Q: The target is a DinB-like domain-containing protein from Actinomycetota, or possibly one domain of it: MTDTTAPTTTSTNALVLDSLQRRMQALESLYEQAVTTMDLEHVNHFERPGVLPIAFSLFHYLNMHDASFMMLTGQAPIWNADWQARVQMTIDDHGKHRTVDEMIHQRIGSYEAYIEYQRAVFARSHAHLAALDPAELDRVVIPPPFPPQIASTYSARVAGPQGITVLDGWECWIYQHGLRHMGEIELARGLVGLNGMTS

The starting design is a 74-residue minibinder: KRFSFSSPINAALLAALFGDDDDDDDDDDEIEEMADNLAGISSDDLEILEEIVEAMSASQSRFLRRLLAALQRQ

Modelled complex:
């Protein structure tokens, strides 16, 4: 059975990092498939009041992924005024603090520029994970006790006794969050007459 | 260009991006509550928060700008 004693922390972290890298690559491929099989008319489609367009789900996740990367790495987000000038989001805001009535109006202006932004965000995350020291996964980003505003977040629910780690951040803020919004996109593809991607 | 974040900074960022905004739907109340939770933040951390806000787009930093203003009033 075991060829050695239990895996060391470094060996365990290397296995976890490899798994995370592969899952992030798969997530990236889903977002790439989504954007290359839709067009501007699909993503900007208004269905009815109360239903957010695909343009919202795409930018909301991607812009929050971009900002989450800063929390994990200390590097500023890619998004800036020049990117907005190229992409031309009708609402230059990921929408976390806006209402559904506001965000049903979200549209992508330049689909080609939007896809370039998406690819840049994922490429930077991939490159970072590829070079990451596995020991970094253990670094505590937010130690307990958690303020009330943090305690309700999913990453706080996932956290172990030492607090929210770098691994927890990649898992919750970027990976799981991306899958959640991909589910919204797959549902919305049906509304515009497209097939799902995972089936 | 690369920031080194303390725990109070990370807490502010996490709350801004993923925090529960389902209560009163009043951002002013949420901001004041968070500013109270961060009362006593060091002047060094305030300077770092200012640098972060300046490095982010206006839209990504809107909540943080309001939080920073509230912290500076303390």
């Amino acid at each position: 059975m075991t060829d050695t004693t239990a895996p060391t922390t470094t060996s365990t972290n290397a296995l976890v990092l490899d798994s995370l890298q592969r899952r992030m690559q798969a997530l990236e491929s889903l977002y790439e498939q989504a954007v290359t099989t839709m067009d501007l008319e699909h993503v900007n489609h208004f269905e009815r009041p109360g239903v957010l367009p695909i343009a919202f789900s795409l930018f909301h996740y991607l812009n929050m992924h971009d900002a989450s990367f800063m929390m994990l790495t200390g590097q500023a987000p890619i998004w800036n005024a020049d990117w907005q000038a190229r992409v031309q989001m009708t609402i230059d805001d990921h929408g976390k603090h806006r209402t559904v009535d506001e965000m049903i109006h979200q549209r992508i202006g330049s689909y080609e520029a939007y896809i370039e932004y998406q690819r840049a965000v994922f490429a930077r995350s991939h490159a970072h994970l590829a070079a990451l020291d596995p020991a970094e996964l253990d670094r505590v980003v937010i130690p307990p006790p958690f303020p009330p505003q943090i305690a309700s977040t999913y990453s706080a629910r996932v956290a172990g006794p030492q607090g929210i780690t770098v691994l927890d951040g990649w898992e919750c803020w970027i990976y799981q969050h991306g899958l959640r919004h991909m589910g919204e996109i797959e549902l919305a593809r049906g509304l515009v007459g497209l097939n799902g991607m995972t089936s | 260009k690369r920031f080194s974040f303390s725990s109070p900074i990370n807490a502010a960022l996490l709350a801004a991006l993923f925090g529960d905004d389902d209560d009163d739907d009043d951002d002013d109340d949420e901001i004041e509550e968070m500013a109270d939770n961060l009362a006593g933040i060091s002047s060094d951390d305030l300077e770092i928060l200012e640098e972060i806000v300046e490095a982010m787009s206006a839209s990504q930093s809107r909540f943080l700008r309001r939080l920073l203003a509230a912290l500076q009033r303390q």

Where does it sit on the target?

A: All structures and binding effects here are computed predictions, not measurements. The binder's first helix lays L13, L14, L17 and F18 against a largely hydrophobic surface that includes target M64, A67, M70, M71, I142, I150 and W173. Its opening loop runs past target M70 and G74, its second helix meets target P148 and Q149, and its fourth helix reaches a polar patch around target D92, D93 and H97.

Q: What does N37->F do in the binder's second helix?

A: Predicted binding stays about the same. Asparagine touches target P148 and hydrogen-bonds to target Q149, whereas phenylalanine rests against target P147. Binder E33 picks up a hydrogen bond to Q149, which may offset the loss. The substitution is not kept.

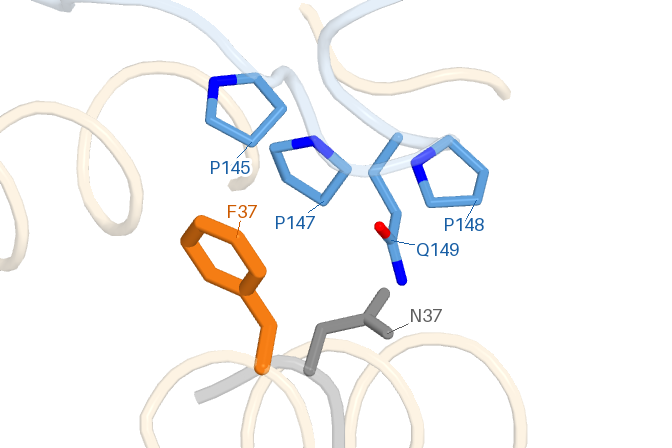
N37->F near target P147, P148 and Q149, with the old side chain gray, the new one orange and target residues blue. Here and below, any dashes link polar atoms that lie close in one sampled model; the text counts only contacts that most of the models share.

Q: What about F3->K in the opening loop?

A: It comes out level in the prediction and is set aside. Phenylalanine lies against target M70 and G74, with a backbone hydrogen bond to G74, while lysine only grazes that area. The contacts do not explain why the loss costs so little.

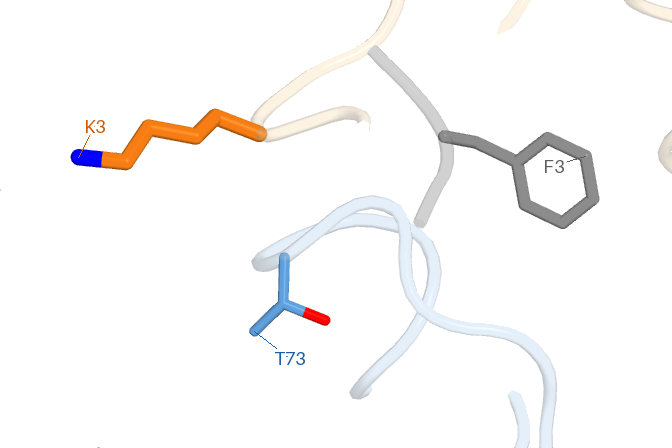
F3->K near target T73, with the old binder overlaid on the new pose.

Q: And N37->Q/S59->A, in the second and fourth helices?

A: This mutant is predicted to bind about as well as the start, which stays in place. Glutamine touches target P147 and P148 but lacks the hydrogen bond to target Q149. Alanine remains against target D92 and D93, without the hydroxyl that bonds to D92. A new backbone hydrogen bond from binder D20 to Q149 may compensate.

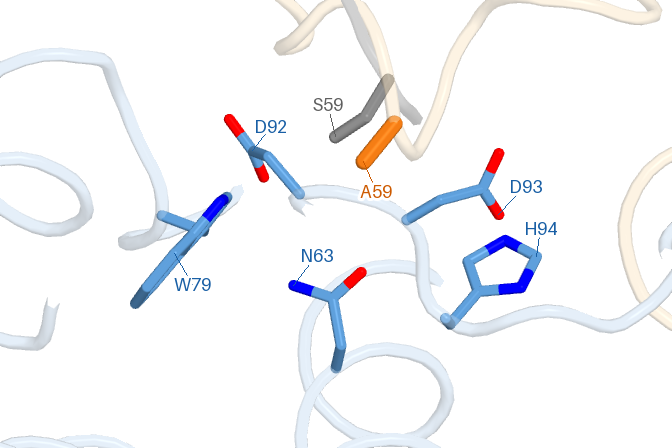
S59->A near target D92, D93 and H94.

Q: How does G19->K fare, just after the first helix?

A: The prediction is essentially unchanged, so glycine stays. Its backbone hydrogen bond to target K96 gives way to a contact between the new lysine and target Q149, possibly an even trade.

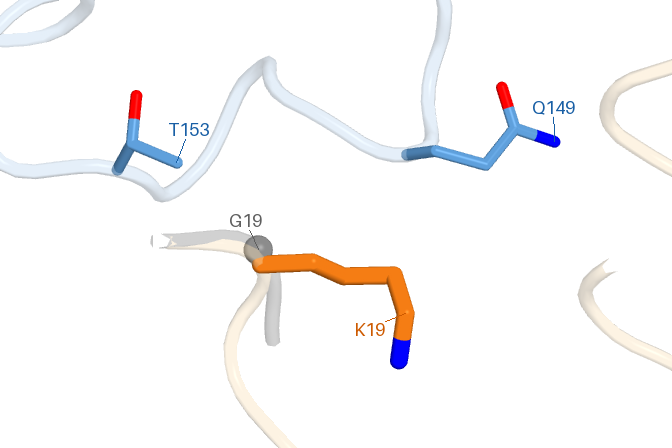
G19->K near target Q149 and T153.

Q: What happens with L17->P, within the first helix?

A: It is predicted to weaken binding greatly and is dropped. Leucine sits against target A67 and M71, and the mutant cannot be placed reliably on the target. Proline offers less hydrophobic reach and lacks the backbone NH that a helix uses, so it may disturb both the contact and the helix.

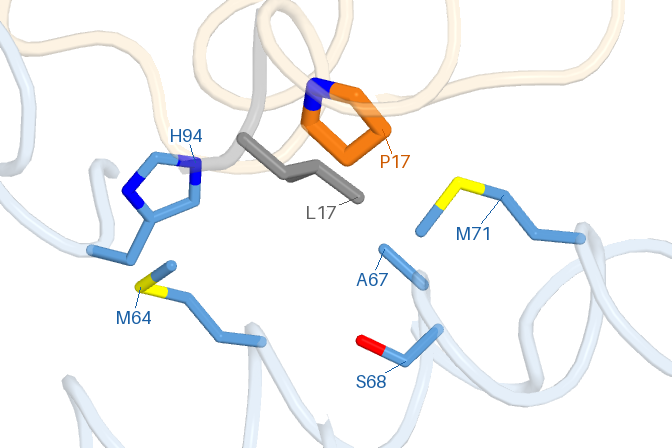
L17->P overlaid on the earlier design's pose, near target A67 and M71.

Q: And R62->M in the fourth helix?

A: Predicted binding hardly moves, and arginine stays. It forms a salt bridge with target D93 but also lies near the positive target R98, while methionine makes no lasting contact. Losing an attraction and a repulsion together may cancel out.

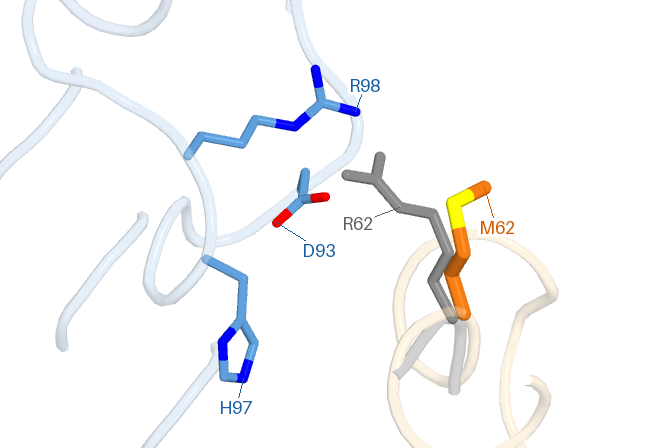
R62->M near target D93, H97 and R98.

Q: What does D21->G do in the acidic loop?

A: It makes no appreciable difference in the prediction and is not adopted. Aspartate only brushes target K96 and H97, and glycine has no stable contact, suggesting that this side chain contributes little.

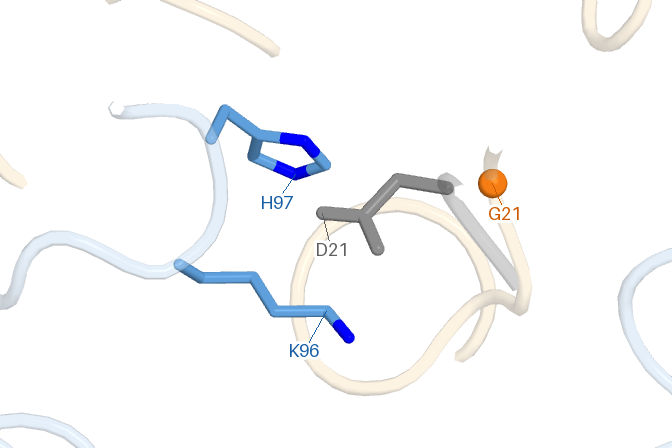
D21->G near target K96 and H97.

Q: How about F18->L in the first helix?

A: The mutant is predicted to bind more weakly, so phenylalanine stays. Its ring fits among target M64, M71, W173 and H177. Leucine keeps M64 and W173 and adds a backbone hydrogen bond to target K96, but misses M71 and H177. The smaller side chain probably fills this pocket of methionines and aromatic rings less well.

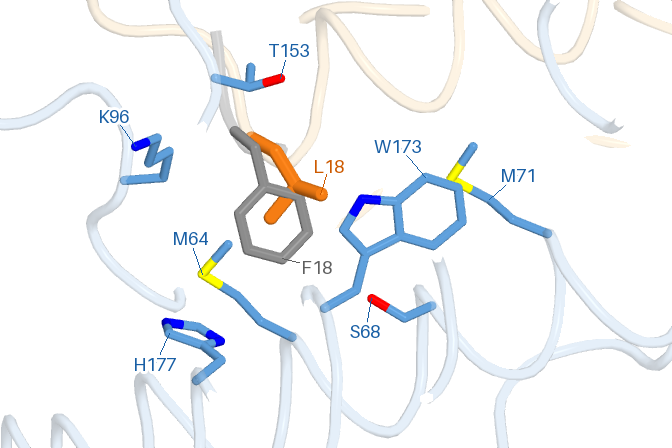
F18->L among target M64, M71, W173 and H177.

Q: What comes of E30->K/R62->K, in the second and fourth helices?

A: The pair ties with the start in the prediction and is not kept. Either residue at binder position 30 only skims target H97. Lysine at 62 loses the salt bridge to target D93 and remains near target R98, while binder D20 gains a hydrogen bond to target S152. The salt bridge again looks dispensable.

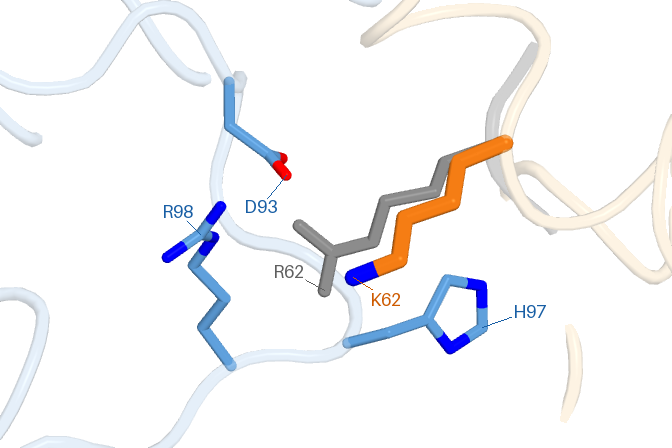
R62->K near target D93, H97 and R98.

Q: And N37->G?

A: Predicted binding is about the same, and the start remains the best design so far. Glycine gives up the contact with target P148 and the hydrogen bond to target Q149, making only glancing contacts there. Asparagine's interactions do not appear essential.

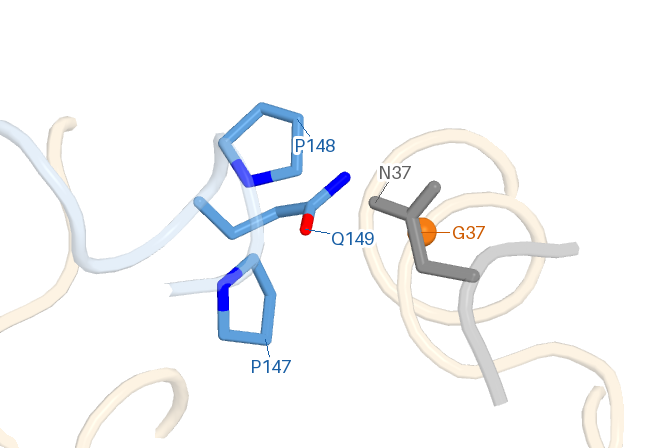
N37->G near target P147, P148 and Q149.

Q: What about K1->E/L14->F, at the N-terminus and in the first helix?

A: It comes out behind in the prediction and is discarded. Binder position 1 stays loosely beside target G74, Q75 and A76. Phenylalanine at 14 keeps leucine's contacts with target M71, I142, I150 and W173 and adds target T153, but binder N10 loses I142 and binder F18 loses M71. The larger ring may displace its neighbors, although the charge reversal could also contribute.

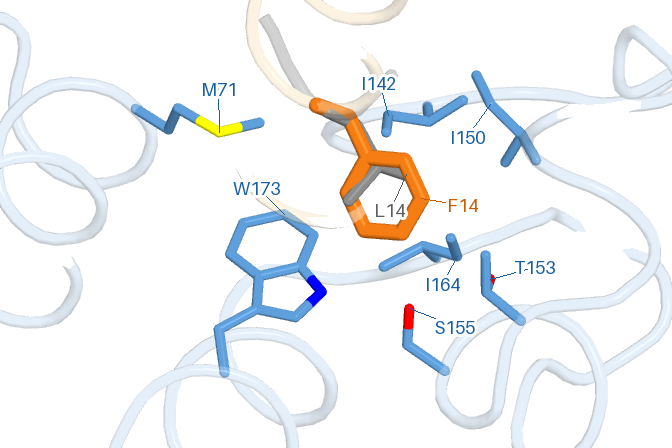
L14->F among target M71, I142, I150, T153 and W173.

Q: How does L17->W/F18->T do?

A: It is predicted to bind far more weakly, and neither substitution is kept. The original residues cover target M64, A67, M71, W173 and H177, while the mutant has no dependable bound arrangement. Tryptophan may be too bulky beside A67 and threonine too small and polar for the pocket, but their effects cannot be separated.

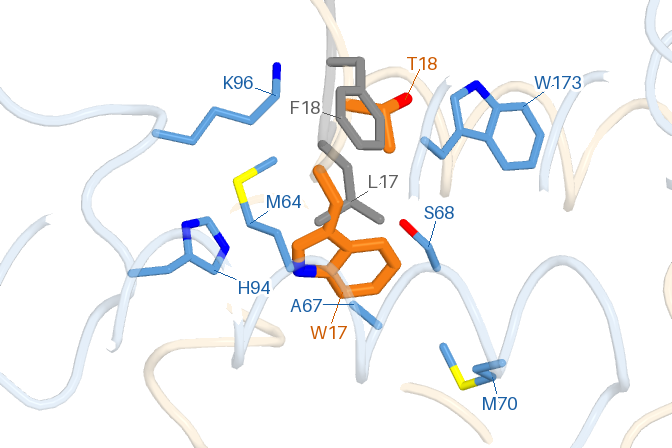
L17->W/F18->T near target M64, A67 and W173.

Q: What does F5->M do in the opening loop?

A: It is predicted to strengthen binding greatly, and this mutant becomes the best design so far. Phenylalanine touches target M70, M71 and G74, while methionine keeps only M70 and G74. Binder F3 shifts its side-chain contact from G74 to target A76, binder L17 loses M71, and binder N10 loses its hydrogen bond to target V141. A flexible side chain may let the loop settle better, but the contacts alone do not explain so large a gain.

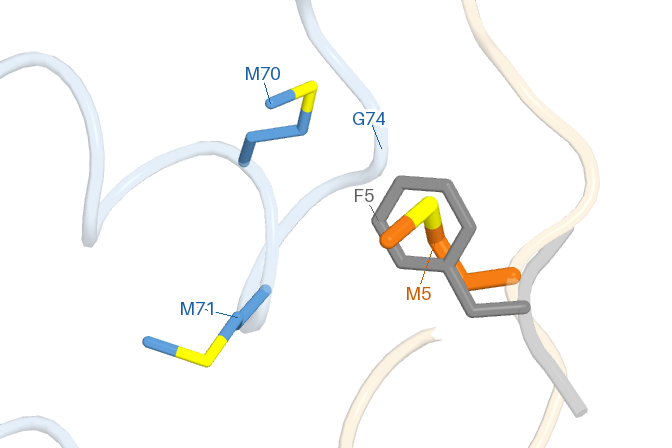
F5->M near target M70, M71 and G74.

Q: On that background, what about L17->K/R62->P?

A: It falls far behind in the prediction, so only F5->M carries forward. Binder L17 normally touches target A67 and binder R62 pairs with target D93, but the mutant's placement is too uncertain to read contacts from. A charge on the hydrophobic face, a proline in the fourth helix, or both could be responsible.

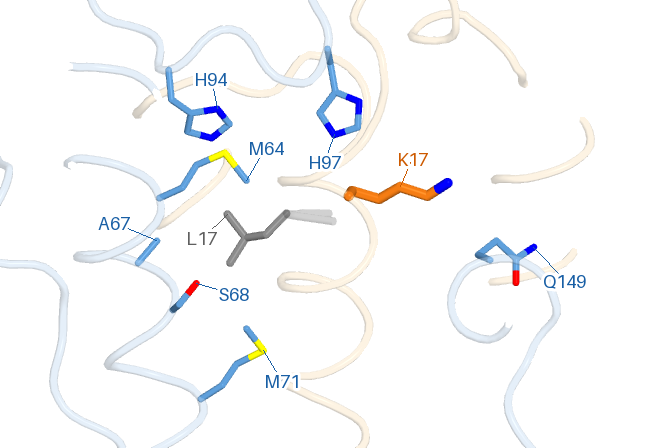
L17->K overlaid on the earlier design's pose, near target M64, A67 and M71.

Q: And N37->F/S57->M, in the second helix and the loop before the fourth?

A: This mutant is predicted to bind more tightly and becomes the best design so far. Phenylalanine keeps the contact that asparagine has with target P147 in this background, but loses the hydrogen bond to target Q149. Serine only brushes target W79, whereas the longer methionine reaches target N80 and A81. Binder F18 also gains target T153, and binder Q60 hydrogen-bonds to target D92. N37->F alone is neutral in the starting design, which hints at a role for methionine, but no mutant isolates S57->M.

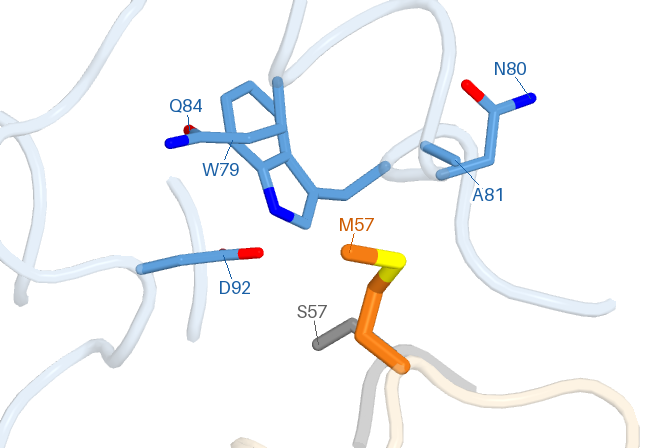
S57->M near target W79, N80 and A81.

Q: What happens with F37->M from there?

A: It is predicted to weaken binding, so phenylalanine stays. Both side chains touch target P147, but the F18 contact with target T153 and the Q60 bond to target D92 disappear from the binder. A flat ring may suit the proline better in this background, though the starting design's tolerance of even glycine argues against a general need for one.

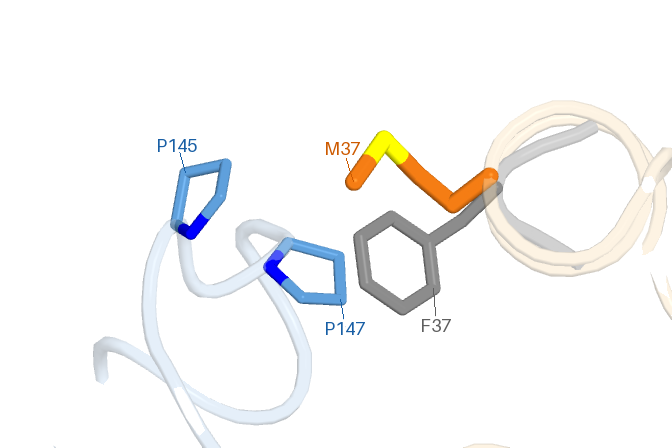
F37->M near target P145 and P147.

Q: Which design is best overall?

A: The one carrying F5->M/N37->F/S57->M comes out far ahead of the start in the prediction, with a confidently modelled interface. Its sequence is: KRFSMSSPINAALLAALFGDDDDDDDDDDEIEEMADFLAGISSDDLEILEEIVEAMMASQSRFLRRLLAALQRQ

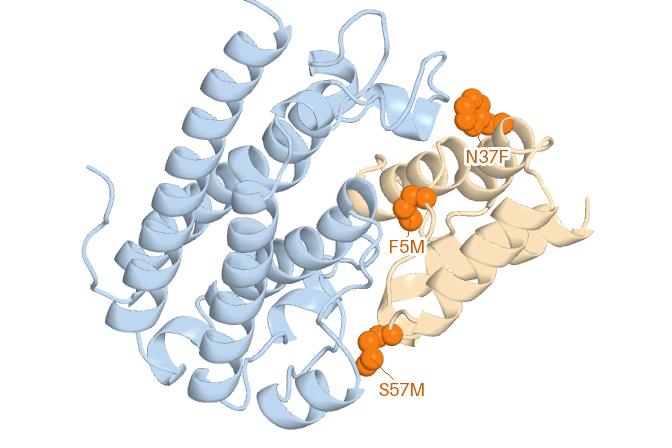
The final complex, with the target pale blue, the binder pale orange and the side chains of F5->M/N37->F/S57->M as orange spheres.

Q: What does this target want from a binder?

A: The predictions favor an intact first helix with a hydrophobic face: binder L13 against target M70 and M71, L14 among target M71, I142, I150 and W173, L17 against target A67, and an aromatic F18 beside target M64, W173 and H177. Around that core, they favor methionine over phenylalanine at binder position 5, next to target M70 and G74. They also favor binder F37 and M57 together, reaching target P147 and target N80 and A81 respectively. Binder positions 3, 19, 21, 30 and 59 tolerate the substitutions tried, as does 62 with methionine or lysine.

The predictions argue against proline at binder position 17, a smaller side chain at 18, and methionine at 37 once M5 and M57 are present. Charge or bulk at 17 and a larger ring at 14 also look unfavorable, though that evidence comes only from paired substitutions.